The target here is acylphosphatase from Oleidesulfovibrio, a small enzyme that hydrolyses acyl phosphates; the sequence may be one domain of the full protein.

Target sequence: MKSLHLIVTGNVEQGYFLAWVYDHAVVLGLNGWVRRIETGRAELLAQGNDGGLEKLKVLLKQGGPATGILDVKAAWIDYDTVYDGFEMR

The site is mostly strand surface, with a few loop residues and one helix residue. Greasy side chains (I7, I37, A74, A75, W76, I77, Y79) sit among charged ones: R35, K57, K73 and R89 are positive, and E38, E43 and D80 are negative. The binder is a 94-residue minibinder.

Starting binder: GEIDLKELYEKARKQNPKVPEEKVQKALKIAKQLHKELEKTGVKFRIPLIGFEDDDISVYVPFANGEIYSAKILIKIAKKQGYIFSKELQEMVN

Structure prediction before any mutation:
């Protein structure tokens, strides 16, 4: 399954960043997860329709209104684990 | 298990036919070394994957529990948990 992996650098360790991602992923109909991995870095893995995945990538690269996003590193992967729903980890 | 570098190369090139050969070969070298070092740990993991964004290429490791990590993040997390991958691997991934 085509999956979008993202590393987001910036002011992203706070709970409202994770909730912001969750809310947008749900609206876009995406599955997967978001998690904080260290101070100033969060990680996402998203699955779903191509249009929704591209919109999520664009939203993060433009800098979400709740955060000071400095950088977004994306990669498309062919990953065979399928997530049901989107979760904050 | 034994990593099949030819199969991994063919999958990577099918997924992104235009990525520079140098970058694909670097990713294969990282995948090979990471697979070798993870085998020594006894941790249950799956064959490394390659991911793309335009000309950028990254190596990922899926684990039996359904978690997946990029090589760069895996090295950082392991270090925080007290496991140090080889200097060679760390340098290739940086």

Keep in mind that the structures and the binding outcomes below are all computed from predicted interfaces, and nobody has measured any of them. Each mutant is compared with the best design so far, which I'll call the parent.

The first mutant is F to W at position 52, on the binder's strand 1. F52 pairs with the target's W76 through a backbone-to-backbone H-bond, and its ring makes no listed contact. All told, this mutant is predicted to bind the target more strongly, so W52 is carried forward. The backbone H-bond stays, and the new side chain now packs on W76 and I77. A larger aromatic probably covers more of this greasy surface, enough to outweigh a lost H-bond from E53 to W76 and lost packing of Y69 on R35.

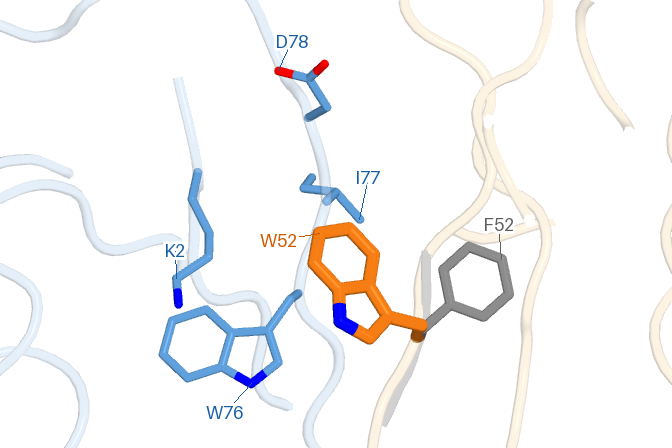
F to W at binder position 52, old side chain gray and new one orange, with target residues K2, W76, I77 and D78 in blue. These views use one predicted model apiece and draw its polar contacts as dashes; the text follows the consensus of the predictions, so the two can differ.

Next comes a triple mutant: L to M at 49, E to R at 53 and E to W at 67. In the parent, L49 packs on Y79, E53 forms salt bridges with K57 and K61 and rests on A74, and E67 bridges R35 and R89. The predicted binding call is heavily weakened relative to the parent, which stays as it was. The model doesn't settle on a trustworthy placement, so there are no new contacts to read. Two acids facing basic residues are gone, one replaced by a positive charge, which likely hurts, but the three swaps can't be separated.

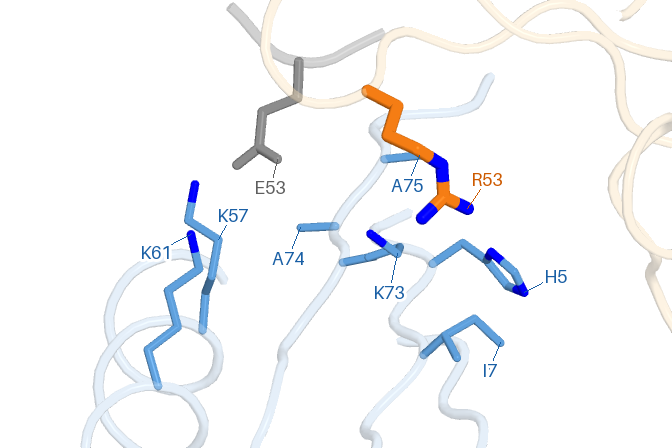
E to R at binder position 53, with target residues H5, I7, K57, K61, K73, A74 and A75.

Now I to E at position 73, on helix 3, where I73 packs on I7. What happens to predicted binding is that it stays about put, and the parent is kept. E73 gives up the greasy contact and forms a salt bridge with R41. One plausibly offsets the other.

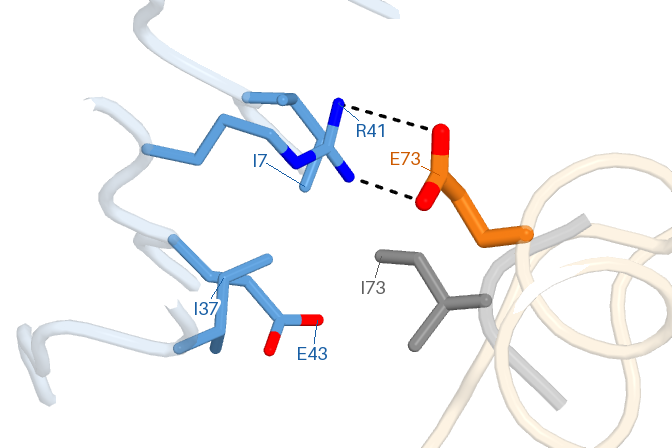
I to E at binder position 73, with target residues I7, I37, R41 and E43.

The next mutant is P to S at position 48, at the strand 1 end of the interface. P48 has no steady contact with the target. The affinity predicted for this mutant exceeds that of the parent, and S48 is carried forward. S48 itself only grazes Y79, but the whole pose shifts. I50 now packs on H5 and I77, and W52 reaches H5 while giving up its contacts with W76; L49 also leaves Y79. The gain probably comes from this resettling more than from the serine's own contact.

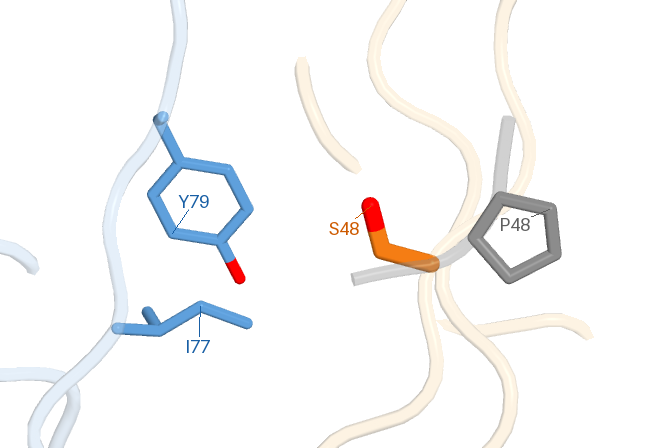
P to S at binder position 48, with target residues I77 and Y79.

Another triple: R to V at 46, E to G at 53 and I to V at 68. R46 bridges D80. E53 bridges K57, packs on A74 and shares a backbone H-bond with it. I68 packs on Y79 and makes a backbone H-bond to R35. Regarding the target, this mutant is predicted to be a far worse binder than the parent, which stays. Again there is no reliable pose to inspect. Removing two charged side chains that have opposite charges to face is a likely cause, though no single swap can be blamed.

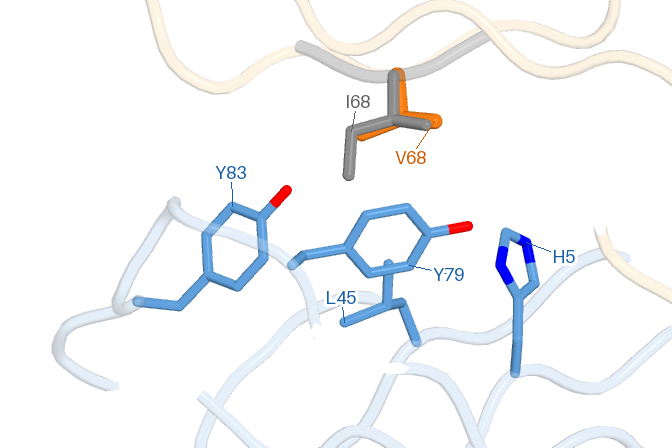
I to V at binder position 68, laid onto the earlier design's pose, with target residues H5, L45, Y79 and Y83.

On helix 3, K to D at position 76 is next. K76 holds a salt bridge with E38. All told, the mutant is predicted to bind the target more weakly, so K76 stays. D76 has no steady contact, which fits its charge: an acid has nothing to offer E38. K72 picks up a bridge to E38, evidently without making up the difference.

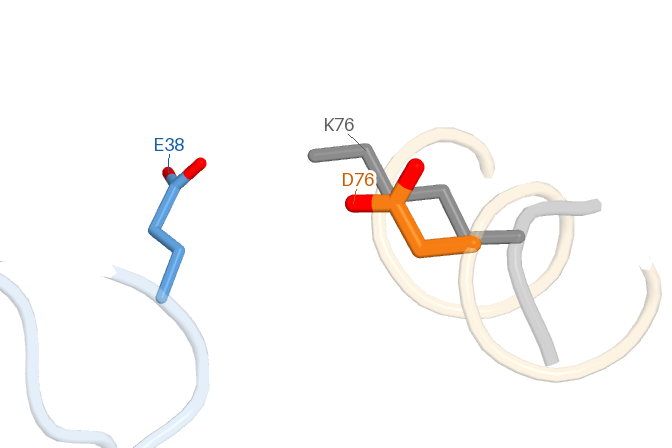
K to D at binder position 76, with target residue E38.

Then Y to H at position 60, on strand 2. Y60 packs on H5 and H-bonds to E43. The predicted binding call is strongly weakened relative to the parent, which is kept. H60 still packs on H5 but loses the H-bond to E43, and I50 comes off H5. New salt bridges from E53 to K61 and from E67 to R89 don't rescue it. The smaller, more polar ring is probably a poorer fit.

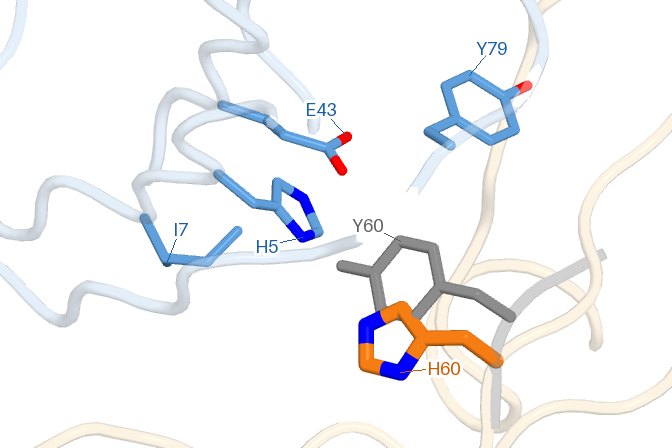
Y to H at binder position 60, with target residues H5, I7, E43 and Y79.

F to L at position 63, also on strand 2, changes a residue with no steady target contact. What happens to predicted binding is that it goes down, and F63 stays. L63 touches nothing either. I50 loses H5, while G66 gains a backbone H-bond to Y79. The contacts don't really explain the drop; F63 may matter to the binder's own packing.

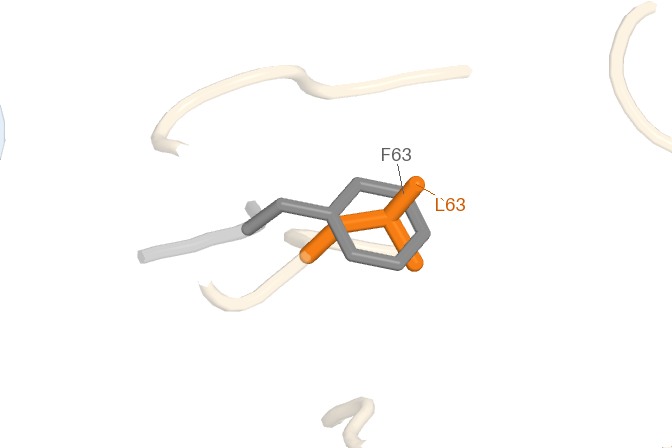
F to L at binder position 63, where no target residue is close enough to be drawn.

On strand 3, Y to N at position 69 replaces a ring that packs on R35. The affinity predicted for this mutant trails that of the parent by a wide margin, so Y69 stays. N69 does H-bond to R35, but the aromatic surface is gone, and Y60 also loses its H-bond to E43. One polar contact with R35 seems a poor trade for a ring lying against it.

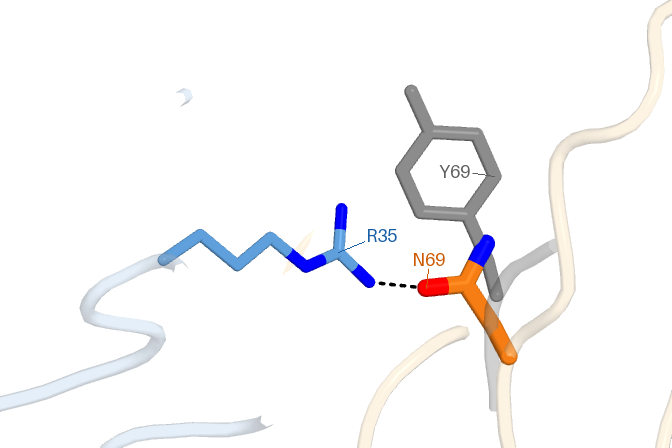
Y to N at binder position 69, with target residue R35.

Another triple mutant takes R to E at 46, E to A at 53 and I to V at 68. The old contacts are the ones described before: R46 with D80, E53 with K57 and A74, I68 with Y79 and R35. Regarding the target, it is predicted to be a far worse binder than the parent, which is unchanged. The pose is too uncertain to read. E46 would put an acid near D80, and A53 has no charge for K57, so electrostatics are a fair suspect, but the swaps remain tangled together.

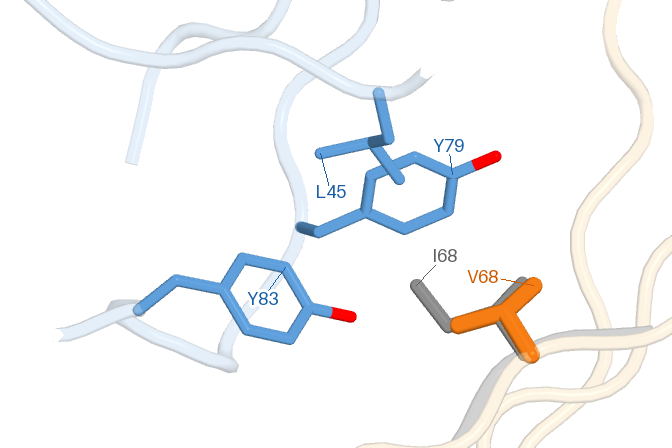
I to V at binder position 68, laid onto the earlier design's pose, with target residues L45, Y79 and Y83.

Position 68 then gets a swap of its own, I to L. I68 packs on Y79, and its backbone H-bonds to R35. All told, this mutant is predicted to bind the target more weakly, and I68 stays. L68 keeps both contacts, and G66 and E67 even gain some, to Y79 and R89. So the contact list doesn't account for the loss; a differently branched side chain may simply fit less well.

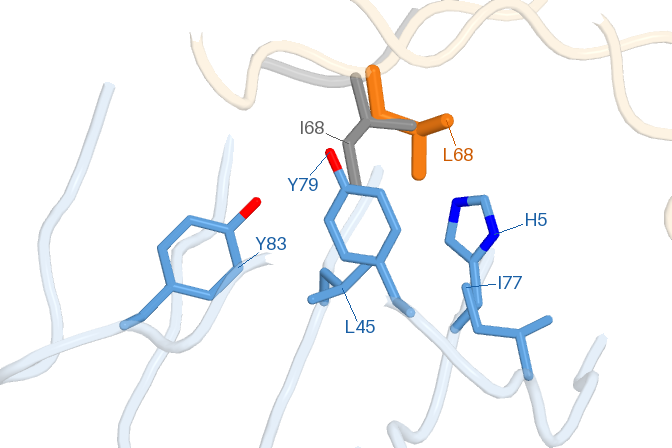
I to L at binder position 68, with target residues H5, L45, I77, Y79 and Y83.

I to E at position 73 comes up again, now in the parent carrying S48, where I73 only brushes I37. The predicted binding call is improved relative to the parent, and E73 is carried forward. This time E73 bridges R35 and packs on I37, despite sitting near the like-charged E43. With little greasy contact to give up, the new charge pairing is probably a net gain.

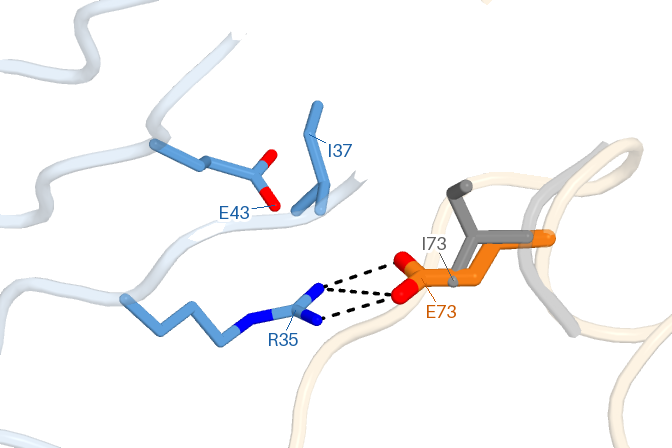
I to E at binder position 73, with target residues R35, I37 and E43.

S to D at position 48 follows. S48 lightly touches I77 and Y79. What happens to predicted binding is that it goes down, so S48 stays. D48 keeps only a faint contact with Y79, and Y60 stops packing on E43. A full negative charge probably gains little beside these greasy side chains.

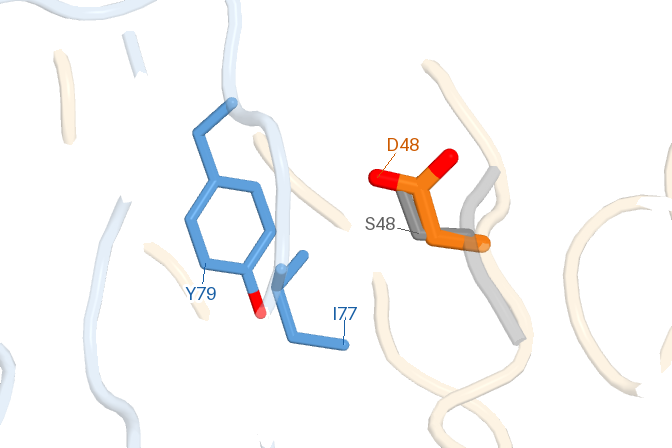
S to D at binder position 48, with target residues I77 and Y79.

F to L at position 63 is also tried again in the newer parent, where F63 just grazes T81. The affinity predicted for this mutant falls far short of the parent's, and F63 stays. L63 touches nothing, and packing is lost elsewhere: I50 on H5, Y60 on E43 and Y69 on R35. A smaller side chain here may loosen the binder itself, though that is a guess.

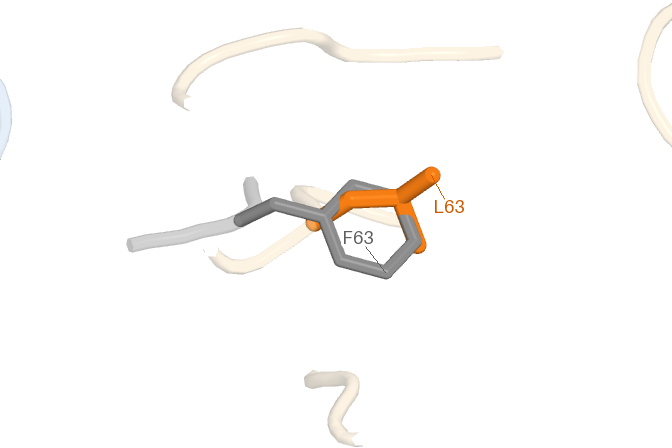
F to L at binder position 63, where no target residue is close enough to be drawn.

Back on strand 1, W to Y at position 52 alters a side chain packed on H5, I7, K73, A74 and A75. Regarding the target, this mutant is predicted to be a far worse binder than the parent, so W52 stays. Y52 keeps all five contacts and adds an H-bond to H5, yet Y60 loses its packing and H-bond with E43. The smaller ring likely covers the patch less fully.

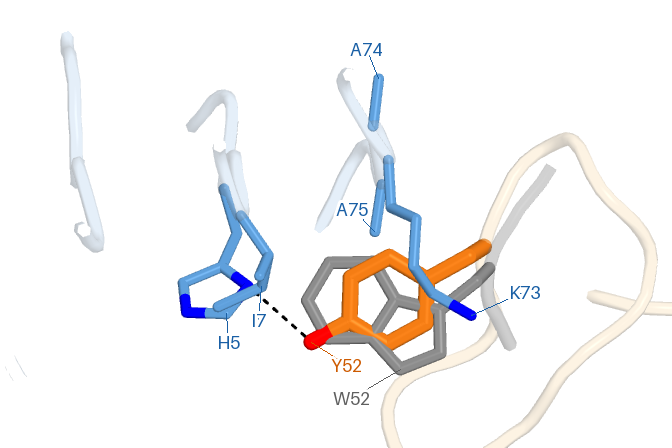
W to Y at binder position 52, with target residues H5, I7, K73, A74 and A75.

The next triple mutant has I to V at 50, G to A at 51 and I to V at 68. I50 packs on H5 and I77, G51 grazes A75, and I68 packs on Y79. All told, it is predicted to bind the target much more strongly, and all three swaps are carried forward. V50 touches H5, A75, I77 and Y79 lightly, A51 still grazes A75, and V68 packs on L45 and Y79 with a backbone H-bond to R35. Compact greasy residues seem to suit these strands, but the credit is shared.

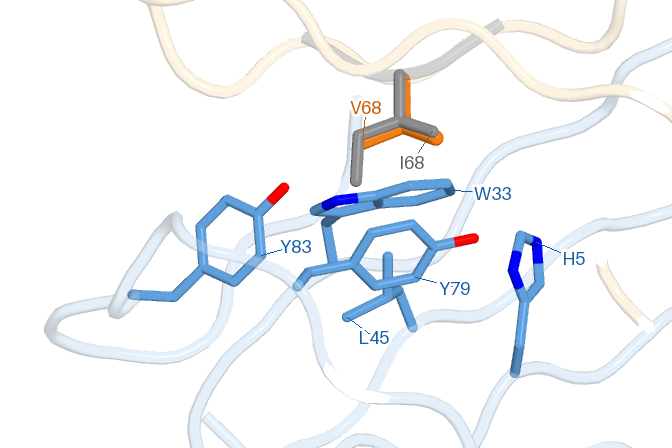
I to V at binder position 68, with target residues H5, W33, L45, Y79 and Y83.

In the loop after strand 1, D to N at position 54 removes an acid that bridges K73. The predicted binding call is about unchanged relative to the parent, which is kept. N54 still packs on K73, though D56 loses its own bridge there. This charge looks dispensable, at least by prediction.

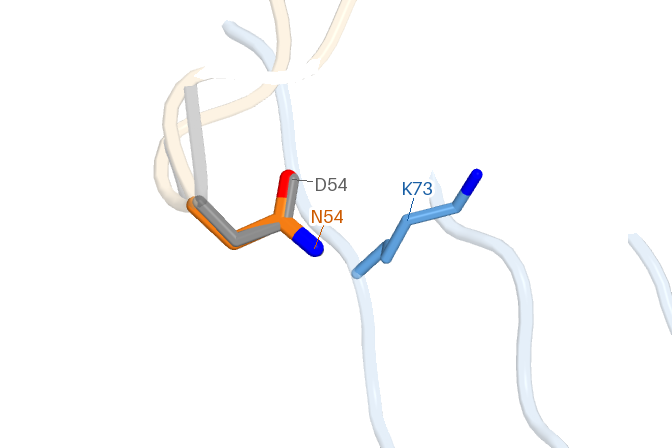
D to N at binder position 54, with target residue K73.

The overall best is therefore the parent with V50, A51 and V68, which also carries S48, W52 and E73. It is predicted to bind far better than the starting design.

Final binder: GEIDLKELYEKARKQNPKVPEEKVQKALKIAKQLHKELEKTGVKFRISLVAWEDDDISVYVPFANGEVYSAKELIKIAKKQGYIFSKELQEMVN

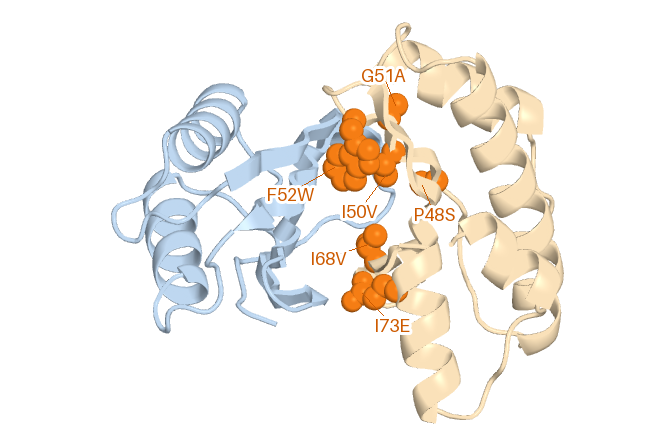
The whole final complex, target in pale blue and binder in pale orange, with side chains that differ from the start shown as orange spheres.

So what does this target want from a binder? The predictions favor a broad aromatic at position 52, where W beats both F and Y, over the patch around H5, I7, A74 and A75. They favor keeping Y at 60, against H5 and E43, and Y at 69, against R35. Small β-branched residues look good at 50 and 68, with the caveat that V68 wins in one triple and sits in two failing ones; only L68 is tested alone, and it does worse than I.

For charge, the predictions favor K76 facing E38 and an acid at 73 near R35, a swap that is neutral in one parent and helpful in another. Keeping R46 opposite D80 and E53 opposite K57 looks prudent, though both were only changed in combinations. At 48, a small neutral serine is favored over both P and D. The things to avoid are acids facing E38, shrinking the rings at 52, 60 and 69, and trimming F63, which costs predicted binding both times despite hardly touching the target.